The target is an ABM domain-containing protein from Pseudomonadota.

Target sequence: MAKVFLDGYIDVTEDRLEAVKAALPEHIALTRAEPGCLSFNVEACPTVAGRFLVSEVFVDKASFDAHQQRTKASNWFTVTQGITRDYTIRA

Starting binder: SEEEYAGLSEKEKIRIVRERFKELKKIAAEMTLDEKIEGLEEIKAVLGKNYTPKEQKLFNEVLLFFLPV

Predicted structure:
Amino acid sequence: MAKVFLDGYIDVTEDRLEAVKAALPEHIALTRAEPGCLSFNVEACPTVAGRFLVSEVFVDKASFDAHQQRTKASNWFTVTQGITRDYTIRA
Amino acid sequence: SEEEYAGLSEKEKIRIVRERFKELKKIAAEMTLDEKIEGLEEIKAVLGKNYTPKEQKLFNEVLLFFLPV
């Protein structure tokens, strides 16, 4: 089975920072509890203000898809509406 | 390819991307990850390398829908 790697970022404007930071711990905890999640990190970028670096590893494509479905139904989905983002996926 | 869409106006690019996004949303539950990646690459090809603010806003919607991460 091929692992799925996702790396990227979100760029959070100053007016959205409080809400994103407040929602992030639950999103991380729930994602890390998913059976196929091997690694999930969202950390403030040390050099770019408002940028959070995203790094994800899932055991297979099915686990990654399950994660996307759960996330779509989550508070994280609502809180991150309209935030600039880009990712690269390796599967 | 990006060459295929070079020279289109912002308005034309946005129309094409919105139409494609609507089509992809209808079948999203049945799409494999590879199909989602291909769909995203096609949308990026339409928009090109330098997004206007309106194009960036639309791309944010597309990514949130497919890869809310």

Every structure and binding outcome below is a computer prediction, not a measurement.

## Step 1: L33H

The binder's L33, in helix 3, sits against the target's V4, K61 and F64. The L33H variant is predicted to perform worse than the starting design, which remains the running best. The modelled complex is too uncertain to show what histidine touches, but a polar ring is probably a poor substitute for leucine on this largely greasy patch.

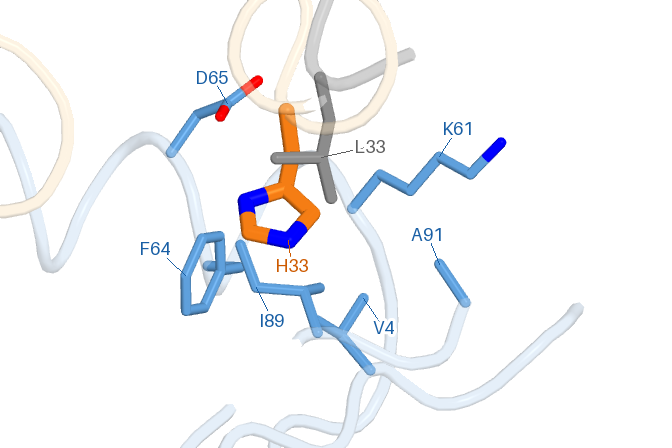
L33H laid onto the earlier design's pose, with the old side chain in gray, the new one in orange, and target residues V4, K61, F64, D65, I89 and A91 in blue. Only one of the repeated predictions is pictured each time, with dashes for its possible hydrogen bonds; the description keeps to bonds found in a majority of the models.

## Step 2: V69Q

V69, the binder's last residue, touches the target's L6 and Y87, and its backbone hydrogen-bonds to target H27 and Q68. If V69Q is tested, it is expected to come out level with the running best, so valine stays.

Glutamine keeps the L6, Y87 and H27 contacts, reaches target E56 and F64, and hydrogen-bonds to target H67, while the bond to Q68 disappears. The gains may simply offset that loss and the cost of taking an amide out of water.

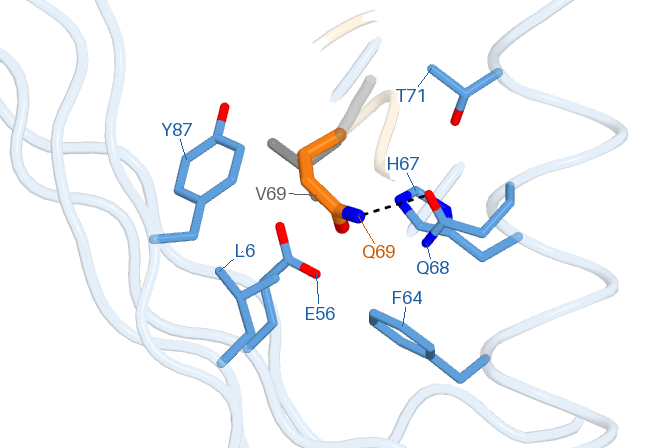
V69Q among target residues L6, E56, F64, H67, Q68, T71 and Y87.

## Step 3: K44R and P68S

Binder K44, in helix 3, forms a salt bridge with target D86, while P68, in the binder's tail, rests on target T71, K72 and F77. The predicted effect of K44R plus P68S on binding is unfavorable, and neither is kept.

No reliable structure emerges. Arginine preserves the charge, whereas serine gives up proline's rigidity and nonpolar ring, so P68S is the more natural suspect, but the two effects can't be separated.

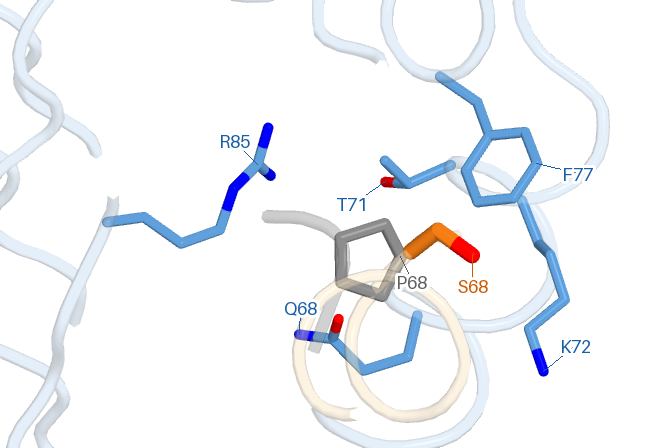
P68S laid onto the earlier design's pose, beside target Q68, T71, K72, F77 and R85.

## Step 4: N60R and L64N

Both edits fall in the binder's helix 4, where N60 touches and hydrogen-bonds to target T84, and L64 lies against target F77 and Q81. What the pair does to predicted binding is weaken it, so the running best stands.

The binder can't be placed with confidence. Arginine may be too long for the site at 60, or asparagine too polar to cover the target's F77, or both.

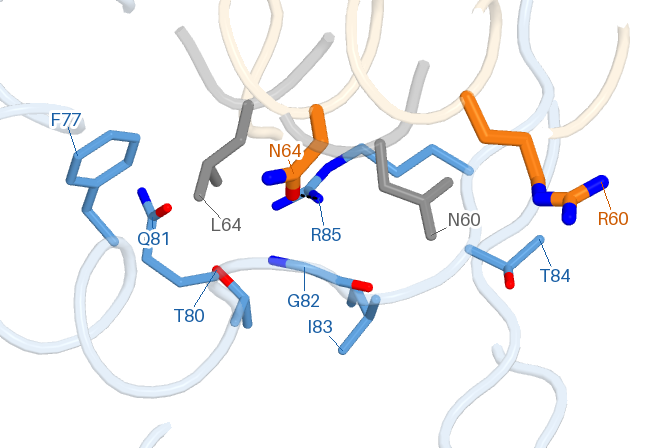
N60R and L64N near target F77 and the stretch from T80 to R85.

## Step 5: I37H

I37, in binder helix 3, leans on I89 in a target strand. Once I37H is made, the binder is expected to grip the target more loosely than the running best does, and the edit is dropped. There are no trustworthy new contacts to inspect, though histidine plausibly spoils a close fit between two aliphatic side chains.

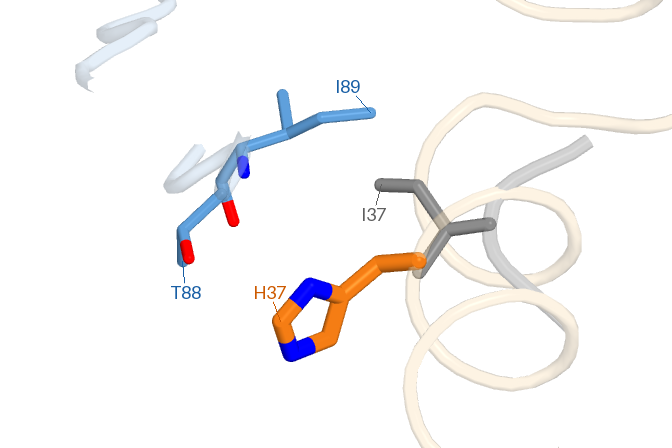
I37H next to target T88 and I89.

## Step 6: Y51R

Y51 sits in the binder loop between helices 3 and 4 and has no steady contact with the target. The Y51R variant is predicted to perform better than the running best, and takes its place.

R51 forms a salt bridge with target D86, already the partner of binder K44. Nearby, binder Q56 and N60 gain hydrogen bonds to the backbone of target R85, and N60 gives up its bond to T84. The likely explanation is that a long, positive side chain reaches a carboxylate that tyrosine leaves unused, helping helix 4 settle along the strand.

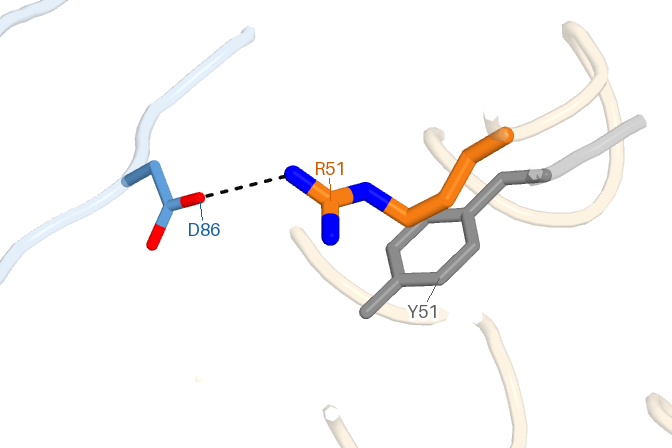
Y51R and target D86.

## Step 7: F65D

Binder F65, in helix 4, meets the target through a hydrogen bond from its backbone to K72. F65D should come out level with the running best, according to the prediction, and is not carried forward.

Aspartate makes the same backbone bond, which is probably why such a drastic change in chemistry matters so little. Elsewhere, binder L64 picks up target R85, while binder L67 and V69 lose their contacts with target Q68.

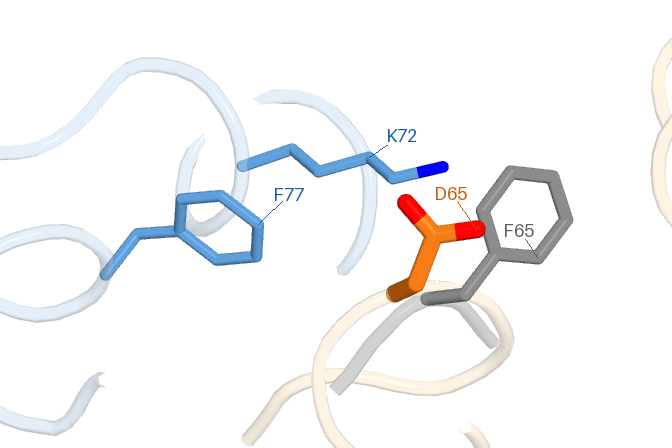
F65D beside target K72 and F77.

## Step 8: I37R and L64P

These edits replace binder I37, which touches target I89, and binder L64, which touches target F77 and Q81. Their combined effect on binding is computed to be unfavorable, so both are discarded.

The complex is not modelled reliably, and either edit could be responsible. Arginine brings a charge to a hydrophobic contact, and proline, lacking a backbone NH, tends to disrupt a helix.

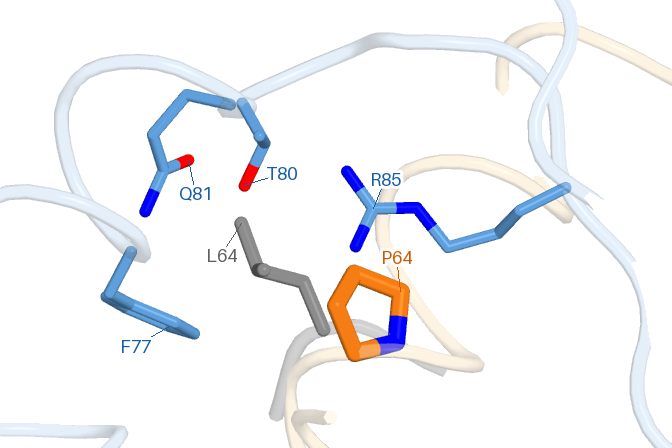
L64P with target F77, T80, Q81 and R85.

## Step 9: V69Q

The edit from step 2 returns, now on a binder carrying R51. Here V69 touches target L6, E56 and Y87, with backbone hydrogen bonds to target H27 and Q68. What V69Q does to predicted binding this time is strengthen it, and the variant becomes the running best.

Q69 hydrogen-bonds to target E56 and rests against T71, while its backbone bonds to target R85 and Y87. Binder K44 also gains a hydrogen bond to target T88, although a few contacts go, including the one between binder F65 and target K72. The E56 hydrogen bond is absent in step 2, so R51 may seat the binder in a way that lets glutamine find better partners. An edit that is neutral in one background can be worth retrying in another.

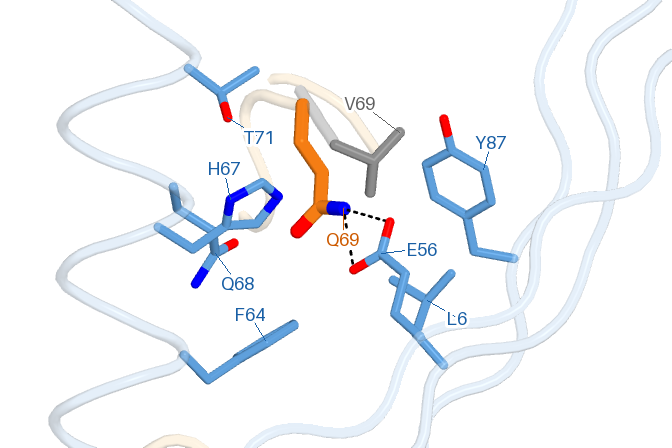
V69Q surrounded by target L6, E56, F64, H67, Q68, T71 and Y87.

## Step 10: I37Y

This edit puts tyrosine where binder I37 meets target I89. With I37Y, the binder is predicted to hold the target far more loosely than the running best does, so isoleucine stays.

No dependable pose is available. Since histidine also fares poorly here, as does arginine in a paired edit, the site seems to want a compact aliphatic side chain and to have little tolerance for bulky or polar ones.

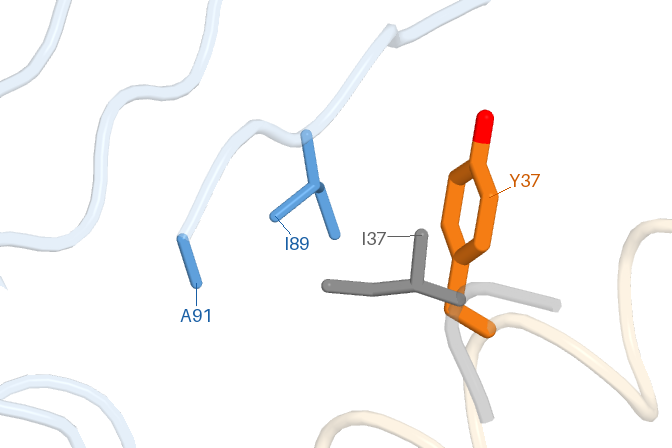
I37Y near target I89 and A91.

## Step 11: P68W

In the running best, binder P68 nestles against the target's Q68, K72 and F77. In the prediction, the P68W variant performs far worse than the running best, and it is set aside.

Tryptophan finds plenty to touch, namely target T71, F77, T80 and R85, and its backbone bonds to target Q68. Next door, however, binder Q69 loses its hydrogen bonds to target E56, R85 and Y87 and bonds to H67 instead. Proline's real job may be to hold the last residue in position.

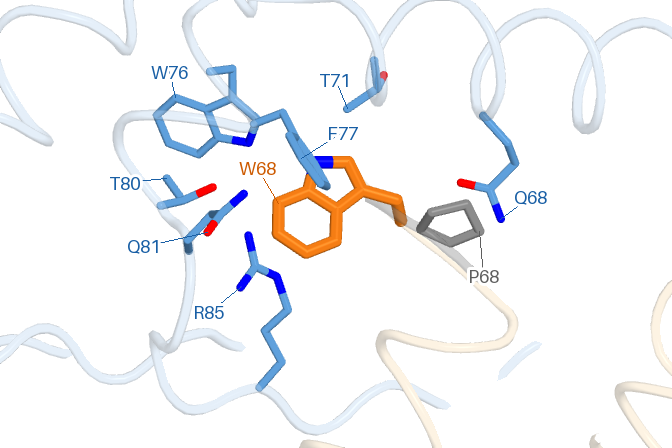
P68W among target Q68, T71, W76, F77, T80, Q81 and R85.

## Step 12: P68M

A slimmer, flexible side chain now replaces the same binder proline against target Q68, K72 and F77. If P68M is tested, it is expected to finish far behind the running best, so proline is retained.

Methionine contacts target T71, K72 and F77 and makes a backbone bond to target Q68, but binder Q69 again loses its hydrogen bond to target E56. Two quite different hydrophobic residues having the same effect suggests that proline's backbone constraint matters more than the surface covered.

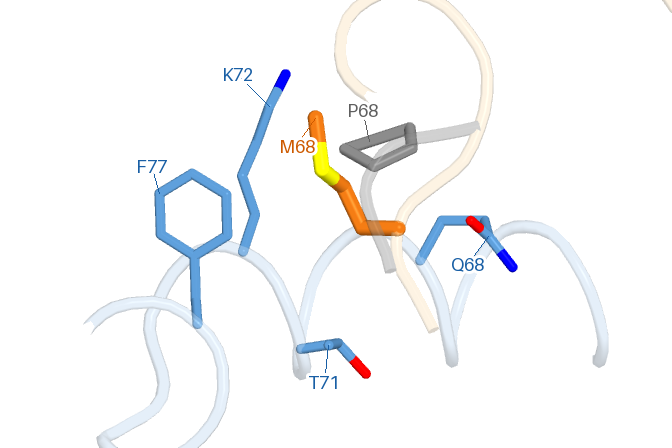
P68M against target Q68, T71, K72 and F77.

## Step 13: Q69I

Binder Q69 hydrogen-bonds to target E56, touches T71 and makes backbone bonds to R85 and Y87. The modelled effect of Q69I on binding is unfavorable, and glutamine stays.

Isoleucine sits much as valine did, against target L6, V54, E56 and Y87 with a backbone bond to H27. Binder K44 also loses its bond to target T88. A hydrocarbon side chain can touch E56 but can't hydrogen-bond to it, and the added nonpolar contact apparently doesn't compensate.

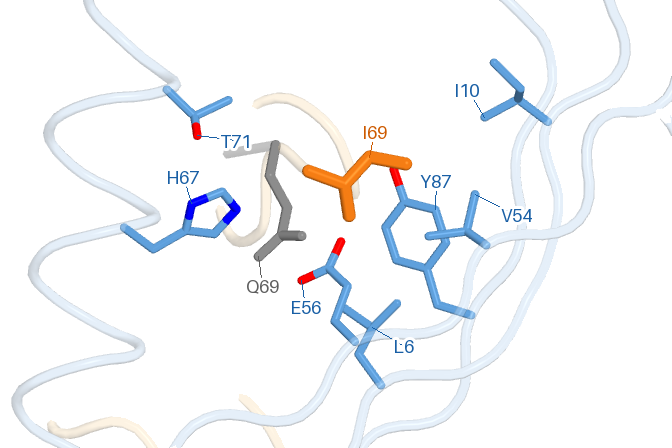
Q69I with target L6, I10, V54, E56, H67, T71 and Y87.

## Step 14: Q56A

Q56, in binder helix 4, lies against target T84 and hydrogen-bonds to the backbone of R85. What Q56A does to predicted binding is leave it about as is, and the running best is unchanged.

Alanine makes no lasting target contact, while binder Q69 gains a hydrogen bond to target Q68. That gain may compensate, or Q56's bond may be worth little more than the bonds to water it replaces.

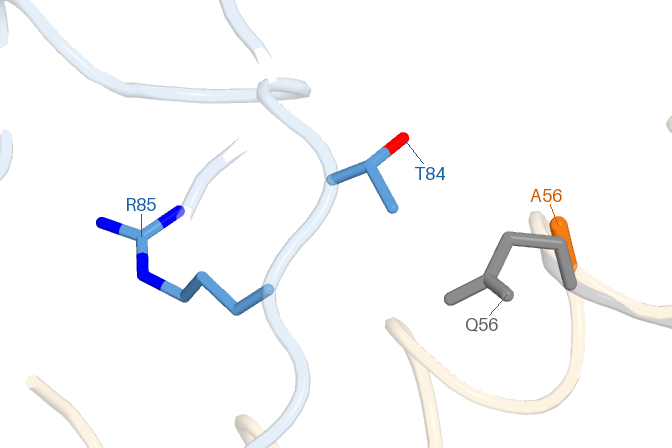
Q56A beside target T84 and R85.

## Step 15: D34E and L67F

Binder D34, in helix 3, forms a salt bridge with target K61, and L67, in the binder's tail, touches target F64 and I89. Once D34E and L67F are made, the binder is predicted to grip the target far more tightly, and both edits pass into the new running best.

E34 keeps the salt bridge, and F67 adds target Q68 to leucine's contacts. Binder L33, I37 and Q69 also reach target A91, R90 and L6, respectively. Phenylalanine may fill the space between the target's helix and strand more completely, and the longer glutamate may give helix 3 room to settle. Neither edit is tried alone, so the credit belongs to the pair.

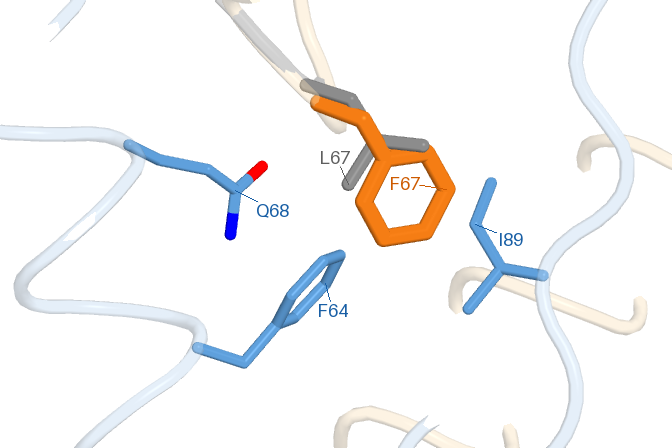
L67F with target F64, Q68 and I89.

## Step 16: L63Y

L63, in binder helix 4, rests on the target's R85 and Y87. The L63Y variant is computed to perform far worse than the running best and is not kept.

Tyrosine retains both contacts and adds target I89, but binder I37, F59 and N60 lose their packing against target R90, D86 and R85, respectively. The larger ring probably acts as a wedge, lifting the binder away from the strand.

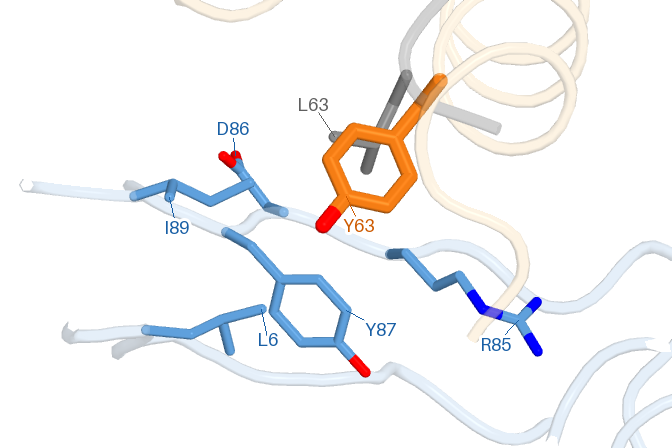
L63Y among target L6, R85, D86, Y87 and I89.

## Step 17: N60D

Binder N60 now touches target R85 and hydrogen-bonds to its backbone. N60D is expected to come out behind the running best, so asparagine remains.

Aspartate only grazes target I83, T84 and R85, and binder Q56 loses its own bond to the R85 backbone. Although similar in size to asparagine, aspartate lacks the NH2 that can donate to a backbone carbonyl, which likely explains the result. Its charge may also be unwelcome near target D86.

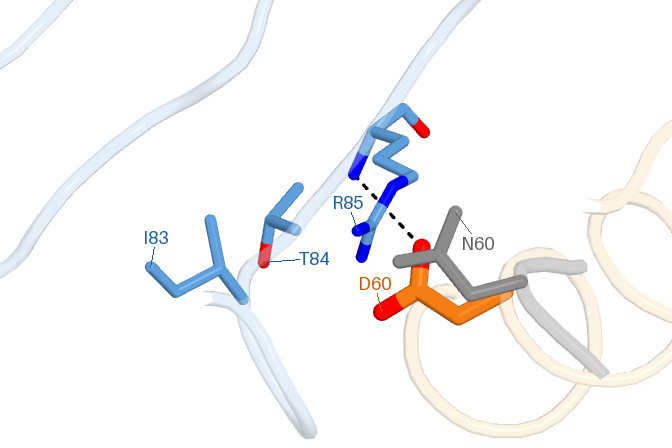
N60D next to target I83, T84 and R85.

## Step 18: R51Y and Q69I

Binder R51 pairs with target D86. Binder Q69 touches target L6, Q68 and T71 and hydrogen-bonds to E56, R85 and Y87. The predicted effect of R51Y with Q69I is strongly unfavorable, and the running best holds.

Tyrosine has no steady partner, and isoleucine lies against target L6, V54, E56 and Y87, with backbone bonds to H27 and H67. Binder K44 also loses target D86 and T88, so both salt bridges to D86 are gone. Steps 6 and 13 suggest that each edit contributes, though their shares here are unknown.

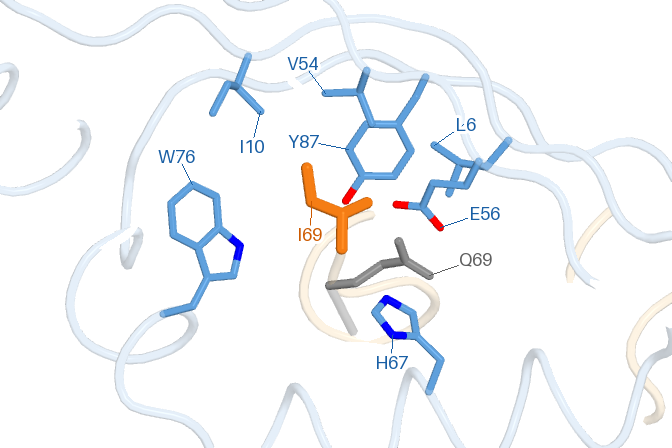
Q69I near target L6, I10, V54, E56, H67, W76 and Y87.

## What this target wants

The best design overall is the one from step 15, which carries D34E, Y51R, L67F and V69Q. It is predicted to bind far better than the start, with a confidently modelled interface.

Final binder: SEEEYAGLSEKEKIRIVRERFKELKKIAAEMTLEEKIEGLEEIKAVLGKNRTPKEQKLFNEVLLFFFPQ

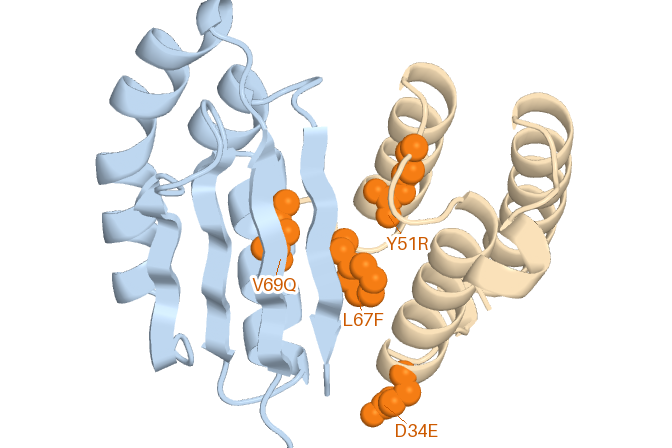
The whole final complex, with the target in pale blue, the binder in pale orange, and side chains that differ from the start as orange spheres.

The predictions favor a closely fitted hydrophobic face. On the binder, that means leucine at 33 against target V4 and F64, isoleucine at 37 against target I89, and leucine at 63 over target R85 and Y87. Leucine at 64 probably belongs with them, though it is only changed in pairs. Phenylalanine at 67 and glutamate at 34, which pairs with target K61, are favored together.

The preferred polar contacts are specific: positive side chains at binder 44 and 51 around target D86, a neutral amide at 60 for the target's R85 backbone, and a tail ending in proline and glutamine, which hydrogen-bonds to target E56 when R51 is present. Binder positions 56 and 65 look more forgiving, on the evidence of one edit each.

The predictions argue against polar rings at binder 33 and 37, a bulky ring at 63, a negative charge at 60, isoleucine in place of Q69, and replacing P68. A larger side chain that touches more of the target is no bargain if it costs its neighbors their contacts.